A nanobody against a Prevotella ComF family protein, change by change

The target is a ComF family protein from Prevotella, possibly one domain of it, and the binder is a nanobody. Every structure and every binding outcome described here is a computed inference; none was observed in an experiment.

Target sequence: MDNSTARLFWGIAKIERCASWIDYESHTSCAKAIYALKYGNRPDIGFALGQLVADEMQPTGFFDGIDCIVPLPLHRKRQRERGYNQSREFALGLCSVLHIDLCDDAVERLRNTKSQASLVHGERSTNIKDAFGVVRPEALNGKHVLMVDDIVTTGATLSECIKAINKDTDARVSVLTIGRAKH

Starting nanobody: QVQLQESGGGLVQAGGSLRLSCTASGRTSNIEMSGWFRQAPGKDREFVAAISTSGGETDNAGSVKGRFTISRDNAKNTVYLQMNSLKPEDTAVYYCAALVRIGGGVVVYEVYWGQGTQVTVSS

The two are predicted to dock like this:
């Protein structure tokens, strides 16, 4: 059994459910949609994929009890470059079918403001690390939150975001990604 | 649905050993991975060890490599964590977890957690 998708999520501590819509890499129509989302500057494709994924996965019960959907925040520099967040567009598509609230303002991708302490100890090794912060914990407390991301490789970024949520809130967290990059 | 029951926790002196057990019941045929996590007070829950159901492949966190061994008995739906050379920093609540595959064409996993068992290592 090739369980590479299962291994992606196993290392993410304290989650309730997880899924990757594409657990393979080479099918033509899915691969074309993923390329367009990632490389084609097409937020309309992201929204449509969200709708498709919601339709396919809703019968499985994956979304049962999800109170809000949180797209993985894009770094501010990347947001300026693209003009949109692919994970947010995907989340909006999901929300449109599932009638679940979008929560895109409770979690932020922080510049490494803790790097002041790291800079004292070792400037060149720690000052580039991004971190996540929960800026509106009241929006997440008591809820079952679905984190969504577009394409993952190792899940490290997603794991850091989930750790921040678990540290600062009592939210239950589930995870959905559009696809998994090879390697 | 899957239920997980841990046993084997307790108080042990540094350098000692404990064996944790986790028995799964319910719809266990879809478990793809099982494993152990731990959480010390004030710290994040952290991965300890995992074992795949089909291949018996194991993975251990670096902090316990060489000291902890995960194994399973498929006939009993039970996963074991043998903990040797225990240190005070191994003190934590240990949680059993199972990754259960559900759903049709899209690969969907549910994660089931036990209620935890306390391991305390005294110096």
């Amino acid at each position: 059994m090739d369980n590479s998708t299962a291994r992606l999520f196993w290392g993410i501590a304290k989650i309730e459910r997880c899924a990757s819509w594409i657990d393979y890499e080479s099918h033509t129509s899915c691969a074309k949609a993923i390329y367009a989302l990632k490389y084609g500057n097409r937020p309309d494709i992201g929204f449509a994929l969200g709708q498709l994924v919601a339709d396919e996965m809703q019968p499985t019960g994956f979304f049962d009890g999800i109170d809000c959907i949180v797209p993985l925040p894009l770094h501010r520099k990347r947001q300026r470059e693209r003009g949109y967040n692919q994970s947010r567009e995907f989340a909006l598509g999901l929300c449109s079918v599932l009638h679940i609230d979008l929560c895109d303002d409770a979690v932020e991708r922080l510049r490494n403001t803790k790097s002041q302490a790291s800079l004292v100890h070792g400037e060149r090794s720690t000052n580039i690390k991004d971190a996540f912060g929960v800026v509106r914990p009241e929006a997440l407390n008591g809820k079952h939150v679905l984190m969504v991301d577009d394409i993952v490789t190792t899940g490290a970024t997603l794991s850091e975001c989930i750790k921040a949520i678990n540290k600062d809130t009592d939210a239950r967290v589930s995870v959905l990604t559009i696809g998994r990059a090879k390697h | 649905q899957v239920q997980l029951q841990e046993s084997g926790g307790g108080l042990v002196q540094a350098g000692g050993s404990l064996r944790l057990s986790c028995t799964a019941s319910g719809r266990t045929s879809n478990i793809e991975m099982s494993g152990w996590f731990r959480q010390a007070p004030g710290k994040d829950r952290e991965f300890v060890a995992a074992i795949s159901t089909s291949g018996g492949e194991t993975d251990n966190a670096g902090s316990v490599k060489g000291r902890f061994t995960i194994s399973r008995d498929n006939a009993k739906n039970t996963v074991y964590l043998q903990m040797n050379s225990l240190k005070p920093e191994d003190t934590a609540v240990y949680y059993c977890a199972a990754l259960v595959r559900i759903g049709g064409g899209v690969v969907v996993y549910e994660v089931y957690w036990g209620q935890g068992t306390q391991v305390t290592v005294s110096s």

In the predicted complex, the starting design lays its third loop, CDR3, along the target segment from Ile15 to Cys18. There the binder's Tyr109 and Val111 form backbone-to-backbone hydrogen bonds with the target's Cys18 and Glu16, and binder Glu110 forms a salt bridge with target Arg17. A second center is the target's Trp10, an exposed aromatic ring surrounded by binder residues Met33, Phe37, Phe47, Ala50, Ala97 and Leu99. Nearby, binder Glu57 in CDR2 pairs with target Arg7. Each mutant below is built on the best design so far and compared with it.

1. The first mutant carries p.Glu32Met/p.Ser34Ala/p.Ala97Phe. In the starting design, the binder's Glu32 rests against target Met1, Ser34 makes only slight contact with target Trp10, and Ala97 sits against that same tryptophan. The mutant is far less likely to bind, by the model, and the starting design stands. No reliable placement on the target is predicted, so there are no new contacts to read. The bulk of Phe97 may crowd the space beside Trp10, but the three changes cannot be separated.

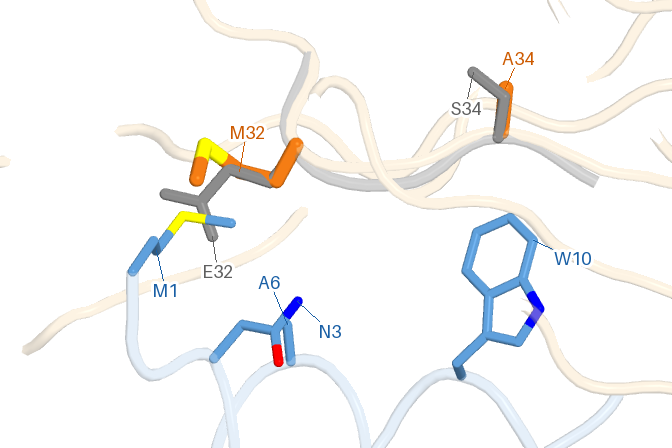
Close-up of p.Glu32Met and p.Ser34Ala laid onto the earlier design's pose, with the old side chains gray, the new ones orange and target residues Met1, Asn3, Ala6 and Trp10 blue. Here and below, any dashes link polar atoms that lie close in one sampled model; the description keeps to bonds found in a majority of the models.

2. The next mutant combines p.Leu99Trp/p.Gly105Arg/p.Val107Ala, all in CDR3. Leu99 packs against target Ala6 and Trp10, Gly105 has no steady partner, and Val107 lightly grazes target Ala19 and Ser20. By the model, this mutant is far more likely to bind, and it becomes the best design so far. Trp99 stays against Trp10, while Arg105 forms a salt bridge with target Glu56 and a hydrogen bond to the backbone of target Trp21. Ala107 still makes only light contact. Binder Asp59 now reaches Trp10, though Ala97 no longer does. Aromatic stacking area and a new charge pair probably both help, but their shares are unknown.

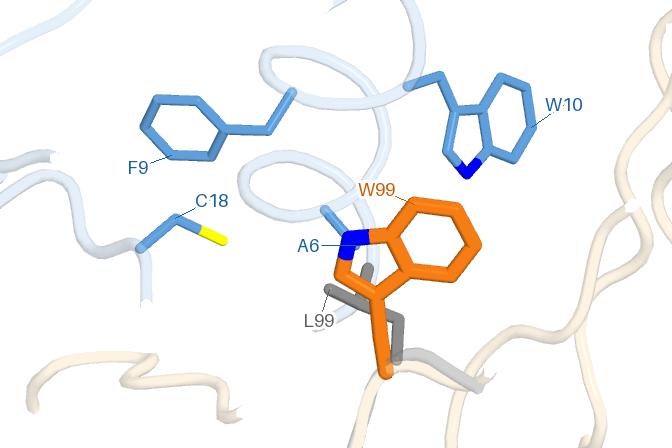
Close-up of p.Leu99Trp with target residues Ala6, Phe9, Trp10 and Cys18.

3. Here the changes are p.Ser52Asp/p.Ala107Ile. Ser52, in CDR2, just brushes target Asn3; Ala107 lightly touches target Thr5, Cys18, Ala19 and Ser20. The mutant is about as likely to bind, by the model, so neither change is carried forward. Asp52 now packs against Asn3, and Ile107 adds only a faint touch on target Asp2. Binder Phe37 and Arg45 also gain contact with target Ala13, and Phe37 with Ile12. The contacts do not explain why these additions bring no predicted gain.

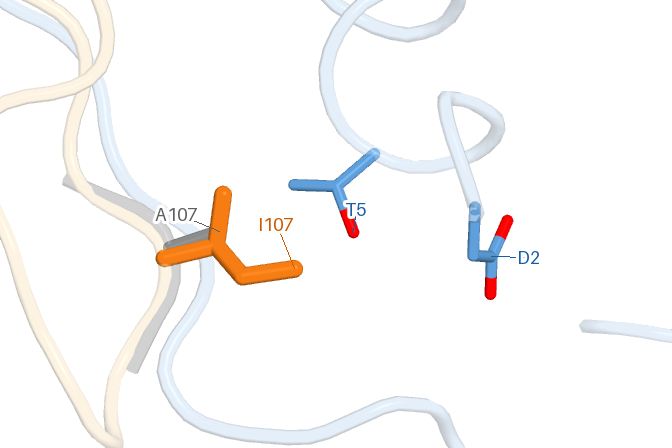
Close-up of p.Ala107Ile with target residues Asp2 and Thr5.

4. This mutant has p.Met33Ile/p.Glu57Gln/p.Val111Trp. Met33 packs against target Asn3, Ala6 and Trp10. Glu57 holds target Arg7 through a salt bridge, and Val111 lies on target Ile15 and Glu16, with its backbone paired to Glu16. By the model, the mutant is far less likely to bind, and the best design so far is unchanged. The pose shifts: Ile33 only skims Ala6, Gln57 has no steady partner, and Trp111 loses the backbone pairing, its side chain bonding instead to the backbone of target Ile12. Binder Trp99 leaves Trp10 for Cys18, and Trp113 lets go of Lys14 and Ile15. One likely contributor is the loss of negative charge opposite Arg7, since glutamine is neutral.

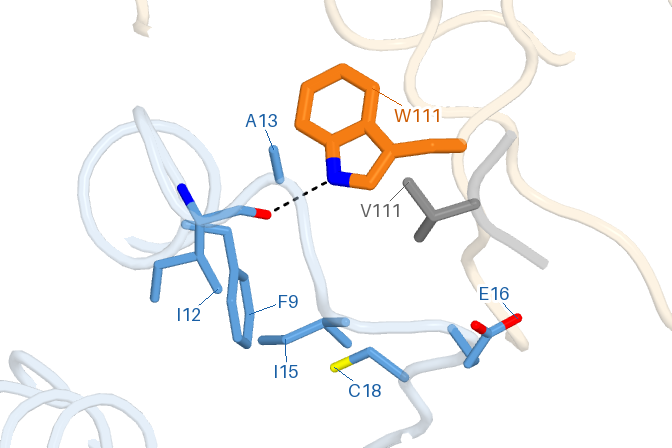
Close-up of p.Val111Trp with target residues Phe9, Ile12, Ala13, Ile15, Glu16 and Cys18.

5. Three CDR3 changes come together in p.Arg101Gln/p.Ala107Ile/p.Tyr109Asn. Arg101 makes faint contact with target Asp2, and Ala107 has the light contacts already described. Tyr109 does much more: it packs on target Thr5, Ala6 and Cys18, its side chain hydrogen-bonds to the backbone of Asp2, and its own backbone pairs with Cys18. The mutant is far less likely to bind, by the model, and is set aside. No dependable pose remains. Because p.Ala107Ile made little difference in mutant 3, suspicion falls more on the other two changes; asparagine lacks tyrosine's aromatic surface.

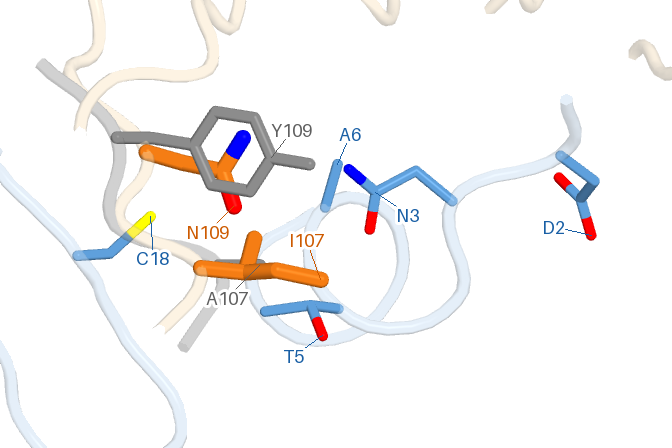
Close-up of p.Tyr109Asn and p.Ala107Ile with target residues Asp2, Asn3, Thr5, Ala6 and Cys18.

6. Next comes p.Gly55Ser/p.Ile102Met/p.Glu110Gln. Gly55 has no steady partner, Ile102 barely meets target Thr60, and Glu110 packs on target Arg17 and forms a salt bridge with it. This mutant is more likely to bind, by the model, and becomes the best design so far. Met102 now packs on Arg17 and Gly61. Gln110 trades the salt bridge for a hydrogen bond to Arg17 and adds another to the backbone of target Glu16. Ser55 itself touches nothing steadily, though neighboring Ser52 now bonds to Asn3. A plausible reason is that neutral, polar glutamine can serve both neighbors, but Met102 may matter as much.

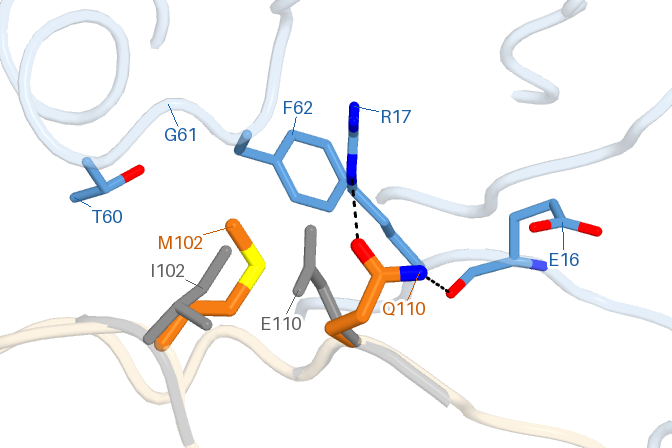
Close-up of p.Glu110Gln and p.Ile102Met with target residues Glu16, Arg17, Thr60, Gly61 and Phe62.

7. The changes now are p.Ala50Ile/p.Arg105Asp/p.Tyr109Trp. Ala50 packs on target Trp10, Arg105 forms its salt bridge with target Glu56, and Tyr109 covers target Thr5, Ala6 and Cys18. By the model, the mutant is less likely to bind, and it is not carried forward. Ile50 keeps its contact with Trp10, and Trp109 keeps those of tyrosine, its backbone pairing included, while adding target Phe9. Asp105, however, has no steady partner, and Ser52 loses its bond to Asn3. Reversing the charge at 105 removes the attraction to Glu56, which may account for part of the loss.

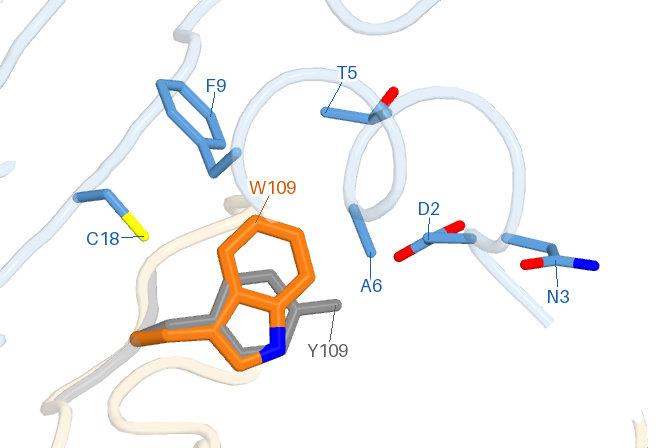
Close-up of p.Tyr109Trp with target residues Asp2, Asn3, Thr5, Ala6, Phe9 and Cys18.

8. Two small changes make up p.Glu32Asp/p.Ser54Gly. Glu32, in CDR1, packs on target Met1, and Ser54, in CDR2, grazes target Asn3. The mutant is more likely to bind, by the model, and replaces the best design so far. Yet Asp32 touches Met1 only lightly and Gly54 has no steady contact at all. The direct contacts therefore shrink while the prediction improves, and they offer no explanation.

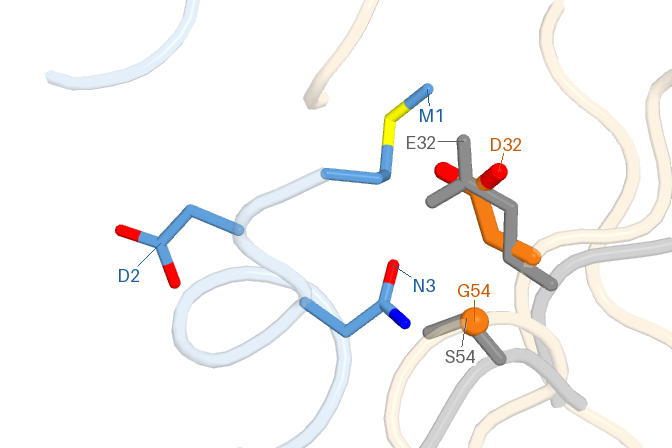
Close-up of p.Glu32Asp and p.Ser54Gly with target residues Met1, Asp2 and Asn3.

9. In p.Asp32Glu/p.Ile51Val/p.Gln110Ile, the first change restores the original residue at 32. Asp32 lightly touches target Met1, Ile51 has no steady partner, and Gln110 hydrogen-bonds to target Arg17 and to the backbone of target Glu16. This mutant is far less likely to bind, by the model, so the best design so far remains. Glu32 makes faint contact with Met1 and Asp2, Val51 has none, and Ile110 still packs on Arg17 but has lost both hydrogen bonds. Met102 also comes away from Arg17. Isoleucine's side chain cannot hydrogen-bond, a likely but unisolated part of the loss.

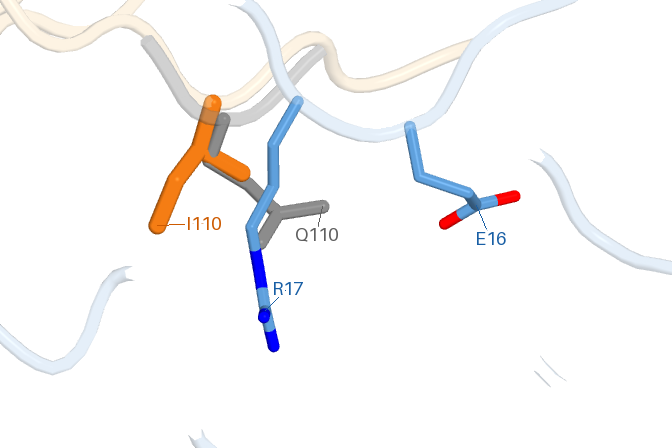
Close-up of p.Gln110Ile with target residues Glu16 and Arg17.

10. This mutant is p.Met33Ala/p.Ser52Asp. Met33 packs on target Ala6 and Trp10, and Ser52 makes slight contact with target Asn3. It is more likely to bind, by the model, and becomes the best design so far. Ala33 keeps Trp10 but gives up Ala6. Asp52 packs on Asn3 and Trp10 and hydrogen-bonds to both the side chain and the backbone of target Ser4. Asp32 now reaches Ser4 too, and Ser55 bonds to Asn3. Aspartate's polar, charged group probably suits this polar patch, although the same change beside p.Ala107Ile gave no clear gain in mutant 3.

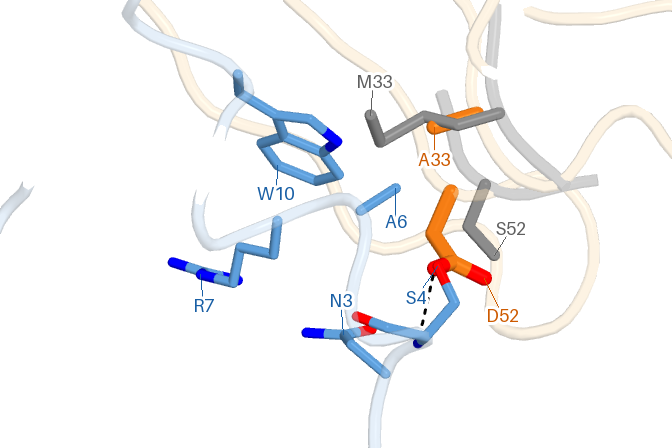
Close-up of p.Met33Ala and p.Ser52Asp with target residues Asn3, Ser4, Ala6, Arg7 and Trp10.

11. Adjacent CDR3 positions change in p.Tyr109Glu/p.Gln110Trp. Tyr109 packs on target Thr5, Ala6 and Cys18, with a side-chain hydrogen bond to the backbone of Ala6 and its backbone pairing to Cys18. Gln110 hydrogen-bonds to the backbone of target Glu16. By the model, the mutant is far less likely to bind, and it is dropped. No trustworthy pose is left to inspect. A charged glutamate is probably a poor stand-in for an aromatic ring beside Ala6 and Cys18, but Trp110 could share the blame.

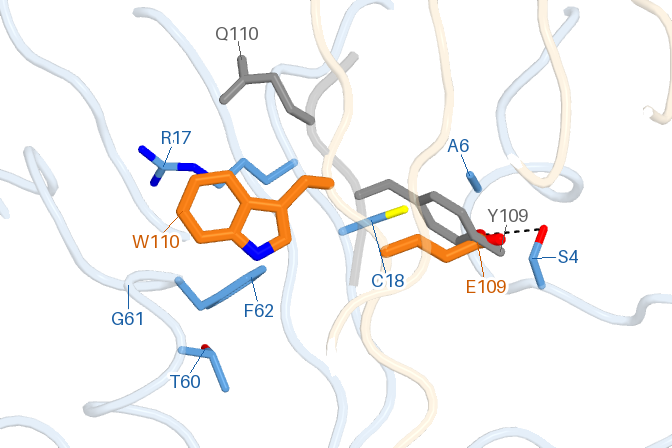
Close-up of p.Tyr109Glu and p.Gln110Trp with target residues Ser4, Ala6, Arg17, Cys18, Thr60, Gly61 and Phe62.

12. Now the changes are p.Asp32Asn/p.Ala33Phe/p.Glu57Phe. Asp32 packs on target Ser4 and Ala33 on target Trp10, while Glu57 contacts target Asn3, with a hydrogen bond, and forms a salt bridge with target Arg7. The mutant is less likely to bind, by the model, and goes no further. Phe33 packs on Ala6 and Trp10, and Phe57 on Arg7 and Trp10, but Asn32 has no steady partner and Asp52 loses its bonds to Ser4. Added aromatic surface evidently does not make up the difference; the missing negative charge opposite Arg7 is one likely reason.

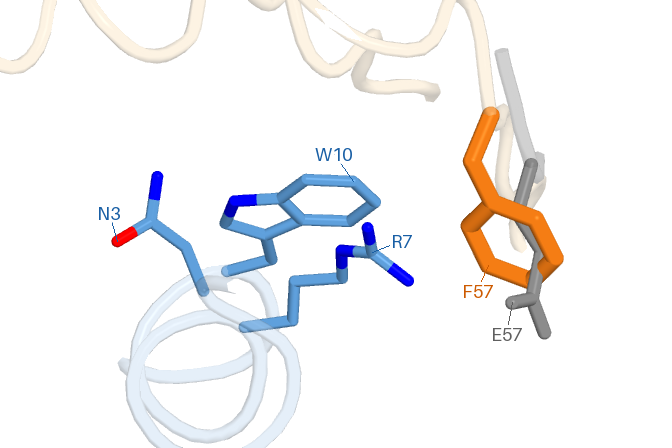
Close-up of p.Glu57Phe with target residues Asn3, Arg7 and Trp10.

13. The mutant p.Asp32Ala/p.Ala50Phe/p.Val108His touches three regions. Asp32 packs on target Ser4, Ala50 on target Trp10, and Val108 on target Ala19, Tyr24 and Phe62. It is far less likely to bind, by the model, leaving the best design so far in place. The pose shifts. Ala32 bonds through its backbone to Asn3, Phe50 spreads over Arg7 and Trp10, and His108 exchanges Tyr24 for Thr60. Asp52 bonds to Asn3 instead of Ser4. The much larger side chain at 50 may force some of this movement, though the other changes could contribute.

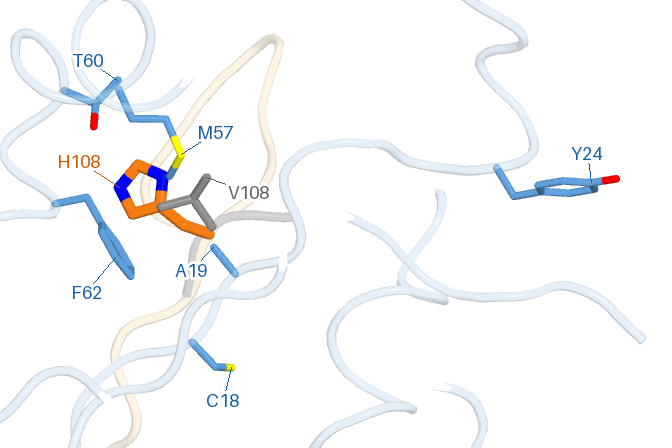
Close-up of p.Val108His with target residues Cys18, Ala19, Tyr24, Met57, Thr60 and Phe62.

14. Next is p.Ala33Ser/p.Ala50Phe/p.Ser55Asn. Ala33 and Ala50 both pack on target Trp10, and Ser55 hydrogen-bonds to target Asn3. By the model, this mutant is far less likely to bind, and none of it is kept. Ser33 gains a hydrogen bond to Trp10 and Phe50 still packs there, but Asn55 only brushes target Asp2. Binder Glu57 also comes close to Asp2, placing like charges together. That repulsion may weaken the fit, but no single change can be held responsible.

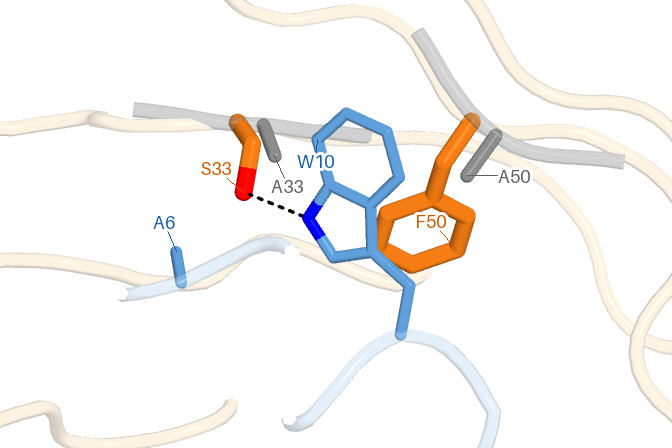
Close-up of p.Ala33Ser and p.Ala50Phe with target residues Ala6 and Trp10.

15. The last mutant is p.Ala50Ile/p.Met102Tyr/p.Val111Trp. Ala50 packs on target Trp10, Met102 on target Arg17, Gly61 and Phe62, and Val111 on target Ile15 and Glu16, with its backbone paired to Glu16. The mutant is far less likely to bind, by the model, and is not adopted. The pose shifts: Ile50 holds Trp10, but Tyr102 and Trp111 make only faint contacts, and the pairing with Glu16 is gone. Tryptophan's size is a likely obstacle at 111, where the same pairing also vanished in mutant 4.

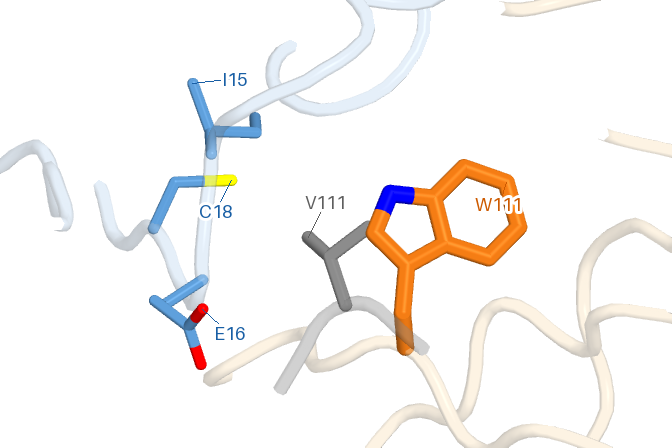
Close-up of p.Val111Trp with target residues Ile15, Glu16 and Cys18.

The best design overall is therefore mutant 10, which the model rates far more likely to bind than the starting nanobody.

Final nanobody: QVQLQESGGGLVQAGGSLRLSCTASGRTSNIDASGWFRQAPGKDREFVAAIDTGSGETDNAGSVKGRFTISRDNAKNTVYLQMNSLKPEDTAVYYCAAWVRMGGRVAVYQVYWGQGTQVTVSS

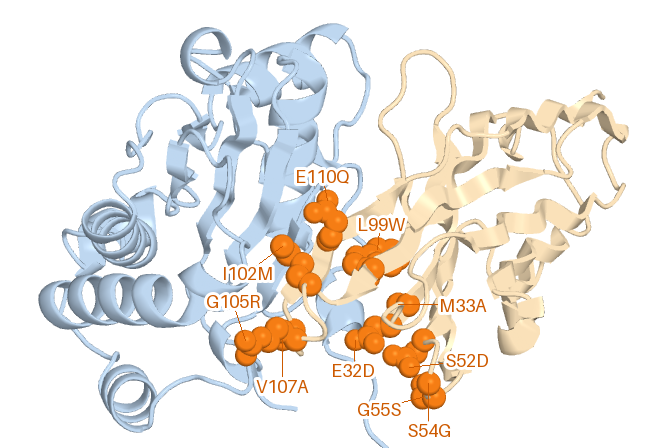
The whole final complex, with the target pale blue, the binder pale orange and the side chains that differ from the start shown as orange spheres.

What this target wants from a binder, as far as the predictions show, begins with its Trp10. They favor a broad aromatic at binder position 99 and small alanines at 33 and 50; larger residues at 50 appear only in mutants that lose ground, always in company. Around the target's Asn3, Ser4 and Arg7, they favor acidic side chains: aspartate at 52, with some doubt from mutant 3, and glutamate at 57, where both neutral replacements accompany losses. Aspartate at 32 is also favored, though its contacts do not say why.

Along the target's Ile15 to Cys18, the predictions favor tyrosine at 109, compact valine at 111 and a polar, neutral glutamine at 110. Asparagine or glutamate at 109, tryptophan at 111, and isoleucine or tryptophan at 110 are best avoided, though each was tried only alongside other changes. Methionine at 102 suits the surface formed by target Arg17, Gly61 and Phe62. At 105, arginine looks preferable to aspartate near the target's Glu56, even though that salt bridge is not present in every predicted pose. The broader lesson is that extra contact alone is a weak guide: the favored changes add surface or charge where the target can use it and leave the backbone pairing intact.